The target is a DUF7878 domain-containing protein, and the binder is a nanobody (VHH). The site is a mostly helical surface with adjoining loops.

Target sequence: MATMRLTYANLDSDNIGGTSQADYLVGLDADLTVSVGPALLYREPAFPIVELARSLFLWLNDANRGDFMFDSMSFEEVGAVALTRGSSGWLVGSVFSPDVISNPLDWAEVESGCREFLSQIELDLLSLGLDPGEVIHR

Starting nanobody: EVQLVESGGGLVQPGGSLTLSCAASGFTFSSNVMAWYRQAPGKKRELVAFITRGGDAHYMDSVKGRFTISRDNAKNSVYLQMNSLRAEDTAVYYCAAIRLGQVDISWGQGTLVTVSS

Co-folded model of the target and the binder:
């Protein structure tokens, strides 16, 4: 089984317009890469990376969680990042790359990938002088 | 279960020094990022400094060069050495433990630092 990775580069904080949660969610962009092992599933520059982090955090803490379909203020389409439960495990993908198929993952691999992504986001928010709880948890 | 107990606050003259301590219990101390925040009356709580699990220290610009954060994992403690104190450093200082990947911050009750002539 390959590891799911949600990684990013080139975090851009220059467009934060104020101090509200919404300002941080829309003002922090980075170049997202979604992969499972060596397989690249989706790449998007200037992605709303902190909004993704908040959405994943809320999903992980939802006791009735179903599929994850990223629903962003920045996209008309739902599922730029998608984590869907199939018969053989969890599938990782994007509605923008519908022909790219990952091998199924165990829940532990999905959760671990999400938690590693959240860890990096939390460190970057701290380095900007922000409180990750205020930005993501609310 | 999680407890963070700050100490070392007090009244100090401008230009003076204080060392704050935070004793931690009820969690795996070495697995957490540790931070100091402060809150002046009528203002939002703000980050002052944090120190990673590996010991790398980070400071906000307002305190860089004057404050030093450190941790002692054997004693489950984090410290803030405050030098060259100014009136604007007057605040309640809070110790925080941050469990990365969980968006989970635990807070102490705070210790008052007053910088006044």
């Amino acid at each position: 089984m390959a590891t799911m990775r949600l990684t990013y580069a080139n975090l851009d904080s220059d467009n934060i317009g104020g101090t509200s949660q919404a300002d941080y969610l829309v003002g922090l962009d980075a170049d997202l890469t979604v992969s499972v092992g060596p397989a690249l599933l989706y790449r998007e520059p200037a992605f709303p990376i902190v909004e993704l982090a908040r959405s994943l955090f809320l999903w992980l803490n939802d006791a009735n969680r179903g599929d994850f379909m990223f629903d962003s203020m920045s996209f008309e389409e739902v599922g730029a990042v998608a984590l869907t439960r199939g018969s053989s495990g969890w599938l990782v993908g994007s509605v923008f790359s519908p022909d790219v198929i990952s091998n199924p993952l165990d829940w532990a691999e999905v959760e671990s990938g999400c938690r590693e992504f959240l860890s990096q986001i939390e460190l970057d928010l701290l380095s900007l002088g922000l409180d990750p709880g205020e930005v993501i948890h609310r | 279960e999680v407890q963070l107990v700050e100490s070392g606050g007090g009244l100090v003259q401008p230009g003076g020094s204080l060392t704050l301590s935070c004793a931690a219990s009820g969690f795996t101390f070495s697995s957490n990022v540790m931070a100091w925040y402060r809150q002046a009356p009528g203002k939002k709580r703000e980050l002052v400094a944090f120190i990673t699990r590996g010991g790398d220290a980070h400071y906000m610009d307002s305190v860089k060069g004057r404050f030093t954060i450190s941790r002692d994992n054997a004693k489950n403690s984090v410290y803030l050495q405050m030098n060259s104190l100014r009136a604007e450093d007057t605040a309640v200082y809070y110790c925080a433990a941050i469990r990365l990947g969980q968006v989970d911050i635990s807070w102490g009750q705070g210790t008052l630092v007053t910088v006044s002539s």

One target helix presents Arg115, Ser119, Glu122, Leu123, Leu126 and Ser127, with Phe57 and the stretch from Gly129 to His137 alongside. Numbering is sequential along each chain and follows no antibody scheme. All structures and binding changes here are computed, not measured. Each design mutates the running best, initially the starting nanobody.

## Design 1

The Ile98→Val + Gly101→Arg + Ile105→Leu variant's predicted binding falls far below the running best's. Beforehand, these CDR3 residues all meet the target: Ile98 rests on its Leu126, the Gly101 backbone hydrogen-bonds to its Arg115, Ser119 and Glu122, and Ile105 grazes its Asp131 and Gly133. The variant cannot be placed reliably. Arginine may crowd the close backbone approach, but the three effects are not separated.

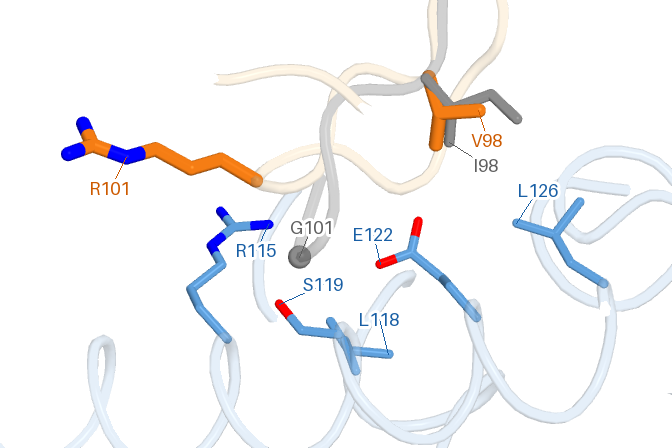
Gly101→Arg and Ile98→Val are overlaid on the earlier pose, with old side chains gray, new ones orange, and target Arg115, Ser119, Glu122 and Leu126 blue. Each close-up shows one of several predicted models, with close polar atoms joined by dashes; the text counts only contacts that most of the models share.

## Design 2

The Leu100→Arg variant shows sharply reduced binding in the model. Leucine lies against target Ser119, Glu122 and Leu123, whereas arginine yields no dependable pose. Despite the nearby glutamate, this patch seems to suit a compact hydrocarbon better than a long, charged chain.

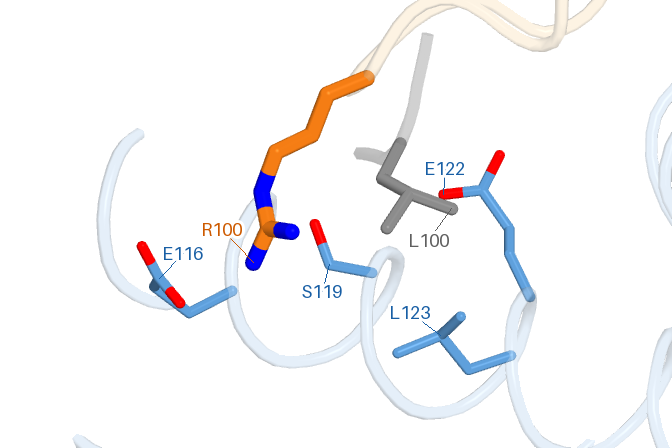
Leu100→Arg is overlaid on the earlier pose beside target Ser119, Glu122 and Leu123.

## Design 3

With Leu100→Asn, predicted engagement with the target fades. The nanobody adopts a different pose, and asparagine only brushes target Ser94 and Val95. It is close to leucine in size, so its polarity probably explains why the packing on the helix is lost.

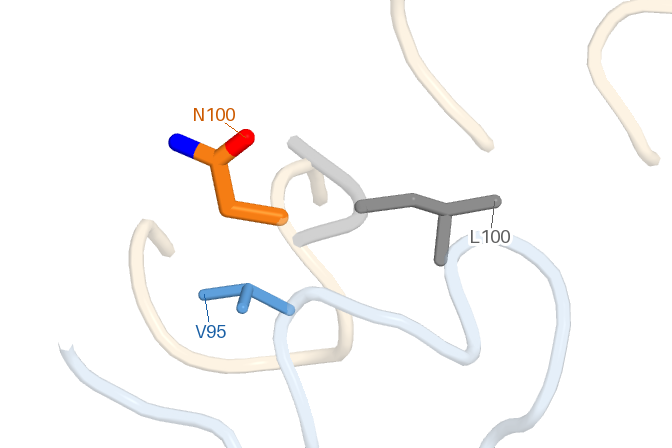
Leu100→Asn is shown near target Val95, with the old binder laid onto the new pose.

## Design 4

Introducing Val103→Phe greatly decreases predicted affinity. Valine nestles against target Phe57, Glu122 and Ile136, and its backbone hydrogen-bonds to that glutamate. No trustworthy pose emerges with phenylalanine, whose ring is probably too large for the space.

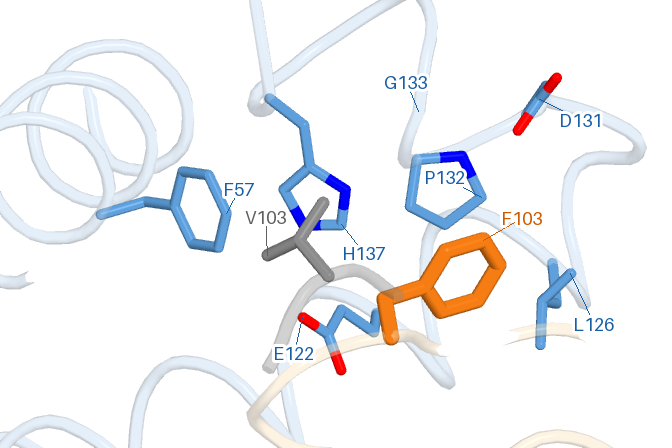
Val103→Phe is shown among target Phe57, Glu122, Pro132 and His137.

## Design 5

Against the running best, Gln102→Phe is predicted to bind more strongly. Glutamine both hydrogen-bonds to and leans on target Arg115. Phenylalanine gives up that bond, keeps the packing and adds a backbone hydrogen bond to target Glu122. An aromatic face suits arginine's flat, positive group, so a cation–π interaction may contribute. This design becomes the running best.

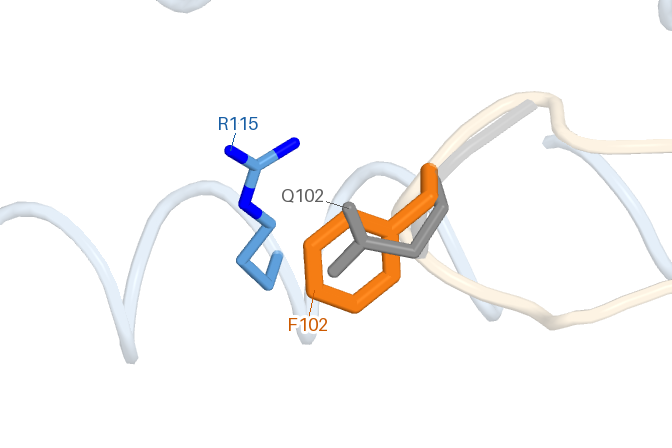
Gln102→Phe is shown beside target Arg115.

## Design 6

Gly101→Glu makes modelled binding much weaker. Glycine's backbone bonds to target Arg115, Ser119 and Glu122, while the variant has no reliable placement. A side chain may obstruct this approach to the helix, and an acidic one could also repel target Glu122.

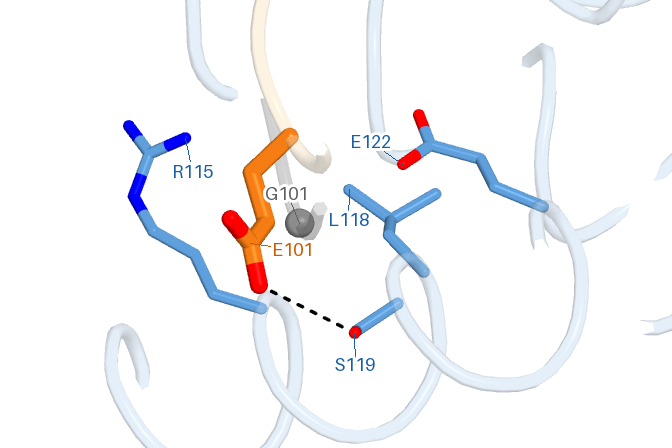
Gly101→Glu is shown with target Arg115, Leu118, Ser119 and Glu122.

## Design 7

The Gly101→Asp variant underperforms the running best by a wide margin in computed binding. Again, no credible pose replaces the one held by glycine's backbone bonds. Shortening the acid is no remedy, which fits a position with little room, although charge remains a possible cause.

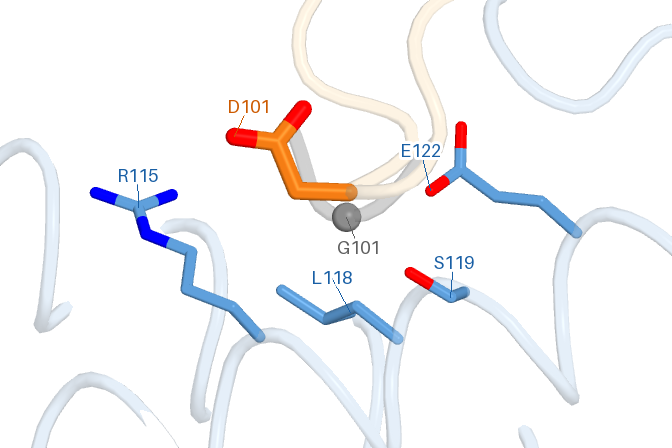
Gly101→Asp is overlaid on the earlier pose near target Arg115, Ser119 and Glu122.

## Design 8

The Val103→Leu variant shows greatly reduced predicted binding. Leucine keeps the backbone bond to target Glu122 and touches the target's Glu122, Pro132, Ile136 and His137, but loses its Phe57. Binder framework residue Leu47 also leaves target Gly129. One extra carbon appears enough to shift how the nanobody sits.

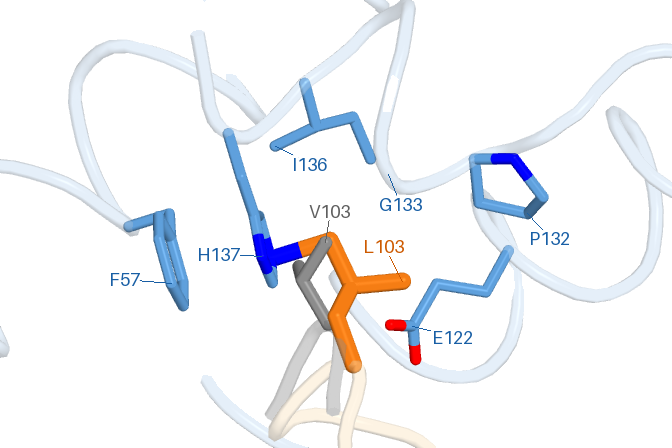
Val103→Leu is shown among target Phe57, Glu122, Pro132, Ile136 and His137.

## Design 9

With Leu100→Lys, engagement is expected to fade steeply. Leucine's fit against target Ser119, Glu122 and Leu123 gives way to an uncertain placement. Together with arginine and asparagine, lysine suggests that polar groups are unwelcome here.

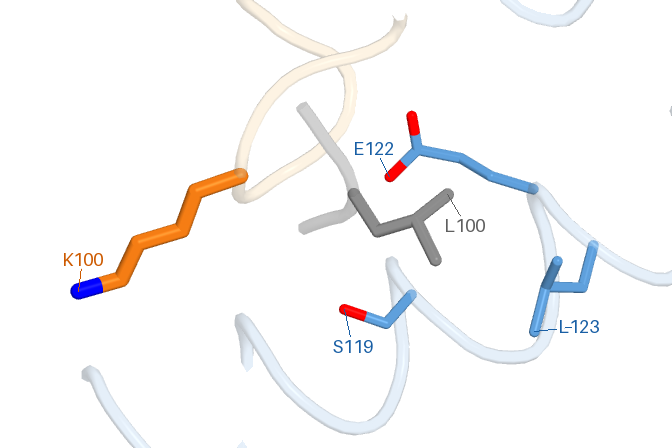
Leu100→Lys is overlaid on the earlier pose beside target Ser119, Glu122 and Leu123.

## Design 10

Introducing Leu100→Ile + Phe102→Met + Ile105→Tyr sharply lowers computed affinity. In the running best, binder Leu100 sits on the helix, Phe102 lies against target Arg115, and Ile105 skims target Asp131, Pro132 and Gly133. The variant has no convincing pose. Altered branching, a lost ring or added bulk could each be responsible.

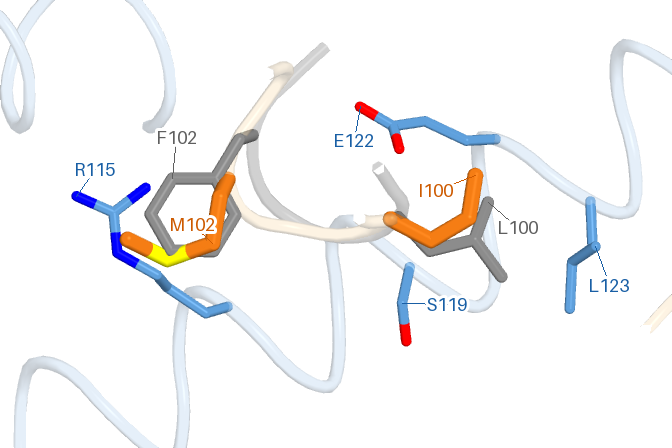
Leu100→Ile and Phe102→Met are shown with target Arg115, Ser119, Glu122 and Leu123.

## Design 11

Compared with the running best, Phe102→Tyr gives stronger predicted binding. The ring still rests on target Arg115, although this residue's backbone bond to target Glu122 disappears. The contacts therefore do not explain the gain. Tyrosine is carried forward in the new running best.

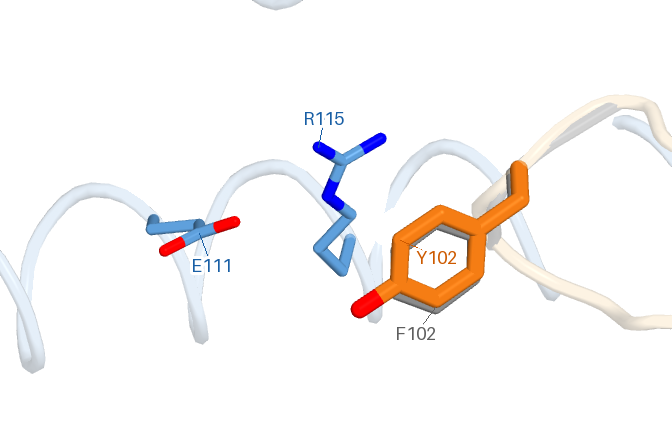
Phe102→Tyr is shown near target Glu111 and Arg115.

## Design 12

Val103→Met makes predicted binding far weaker. Methionine touches target Glu122, Pro132 and His137, but loses valine's backbone bond and its contacts with target Phe57 and Ile136. Binder Leu47 and Ile98 also come off target Leu126, and binder Leu100 off target Glu122. As with phenylalanine and leucine, being hydrophobic does not seem to compensate for being larger than valine.

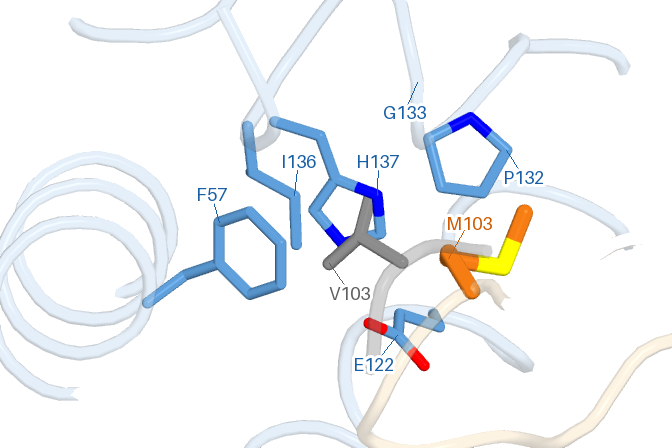
Val103→Met is shown among target Phe57, Glu122, Pro132, Ile136 and His137.

## Design 13

The Leu100→Val + Tyr102→Val + Asp104→Arg variant's modelled binding trails far behind the running best's. Before mutation, Leu100 covers the target helix, Tyr102 meets target Arg115, and Asp104 only just reaches target Glu122. The new pose is unresolved. The smaller valines may leave too little packing surface, but their effects cannot be separated from the charge reversal.

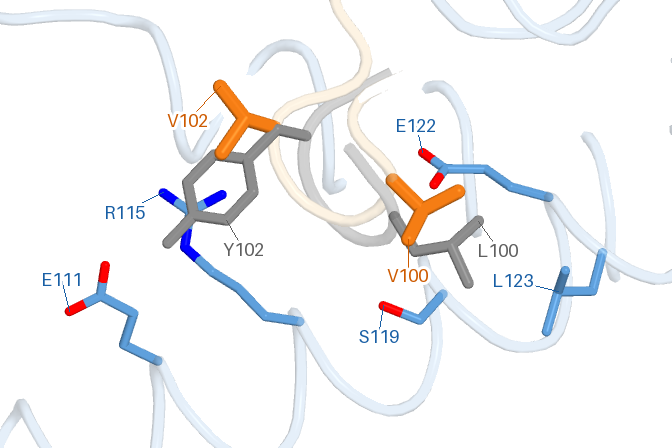
Leu100→Val and Tyr102→Val are shown with target Arg115, Ser119, Glu122 and Leu123.

## Design 14

The Ile98→Leu variant shows much poorer predicted binding. Both side chains press against target Leu126, so the contacts leave the drop unexplained. Isoleucine's branch next to the backbone may help shape the base of CDR3.

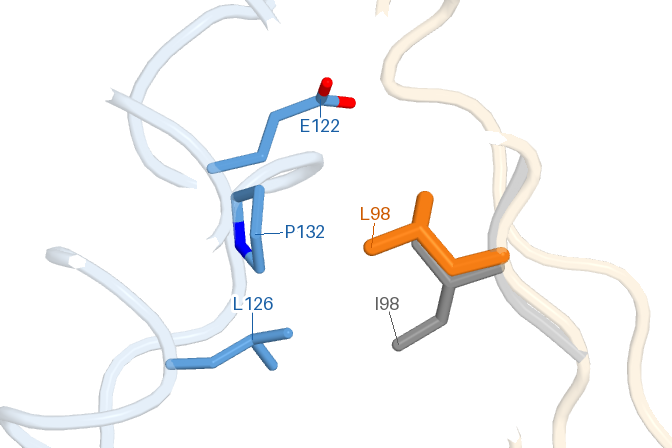
Ile98→Leu is shown with target Glu122, Leu126 and Pro132.

## Design 15

With Phe50→Ile in CDR2, modelled engagement falls away sharply. The ring lies across target Leu126 and Ser127, and without it the nanobody has no dependable placement. Isoleucine probably cannot cover this end of the helix as a broad, flat ring does.

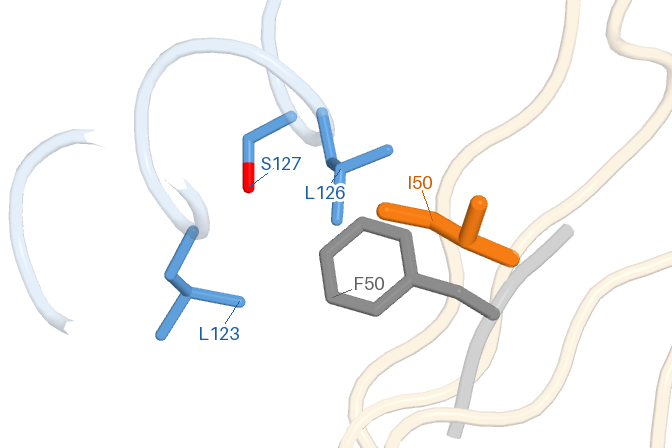
Phe50→Ile is shown beside target Leu123, Leu126 and Ser127.

## Design 16

Introducing Ile105→Lys greatly decreases expected affinity. Lysine turns a glancing contact into a salt bridge with target Asp131. Binder Phe50 also reaches target Leu123, and the backbone bond to target Ser119 passes from binder Gly101 to Leu100. However, binder Val103 loses both its packing and its backbone bond with target Glu122. The peripheral salt bridge seems to come at the cost of the central fit.

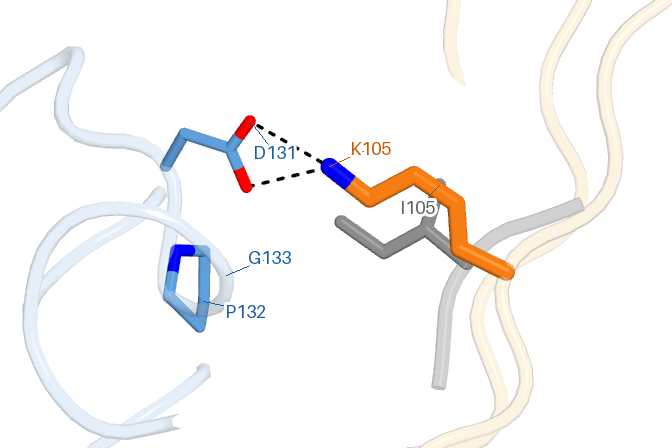
Ile105→Lys is shown with target Asp131, Pro132 and Gly133.

## Design 17

Against the running best, Asn32→Arg + Tyr102→Phe + Ile105→Thr is predicted to bind more strongly. Position 32, in CDR1, makes no lasting target contact before or after. The ring at 102 stays on target Arg115, and threonine grazes only target Asp131, where isoleucine also skimmed Pro132 and Gly133. Since tyrosine outranks phenylalanine in Design 11, the gain plausibly comes from one or both of the other mutations, though the contacts do not show how. All three are kept.

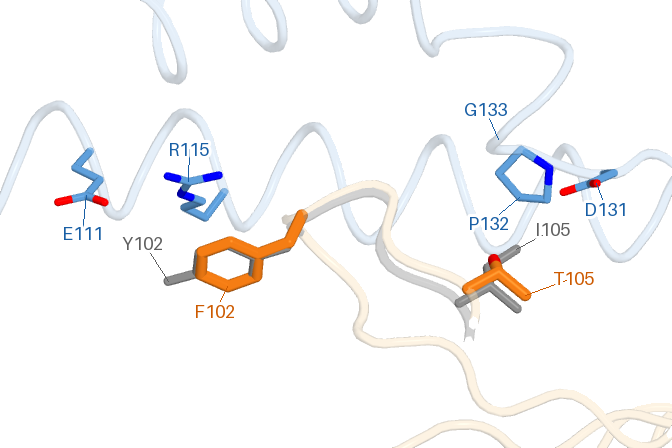
Tyr102→Phe and Ile105→Thr are shown with target Arg115, Asp131, Pro132 and Gly133.

## The overall best

Design 17 ranks highest, with predicted binding far stronger than the start's and a confidently modelled interface. It differs from the start by Asn32→Arg + Gln102→Phe + Ile105→Thr.

Final nanobody: EVQLVESGGGLVQPGGSLTLSCAASGFTFSSRVMAWYRQAPGKKRELVAFITRGGDAHYMDSVKGRFTISRDNAKNSVYLQMNSLRAEDTAVYYCAAIRLGFVDTSWGQGTLVTVSS

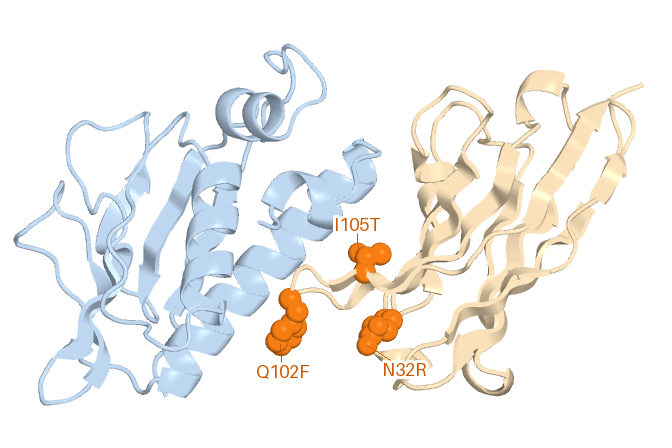
The final complex shows the target in pale blue and the binder in pale orange, with side chains that differ from the start as orange spheres.

## What this target wants

The predictions favor a CDR3 fitted closely to the target helix. That means leucine at binder position 100 against target Ser119, Glu122 and Leu123, and glycine at 101 bonding through its backbone. It also means an aromatic ring at 102 against target Arg115, and a compact valine at 103 against target Phe57, Glu122 and Ile136. Farther along, binder Ile98 and Phe50 cover target Leu126, while the unvaried framework residues Leu47 and Met60 rest on target Gly129.

The predictions argue against polar residues at 100, acidic and probably other side chains at 101, larger residues at 103, and even hydrophobic swaps such as leucine at 98 or isoleucine at 50. At 105, they favor a light, uncharged contact over a salt bridge that comes with a disturbed core.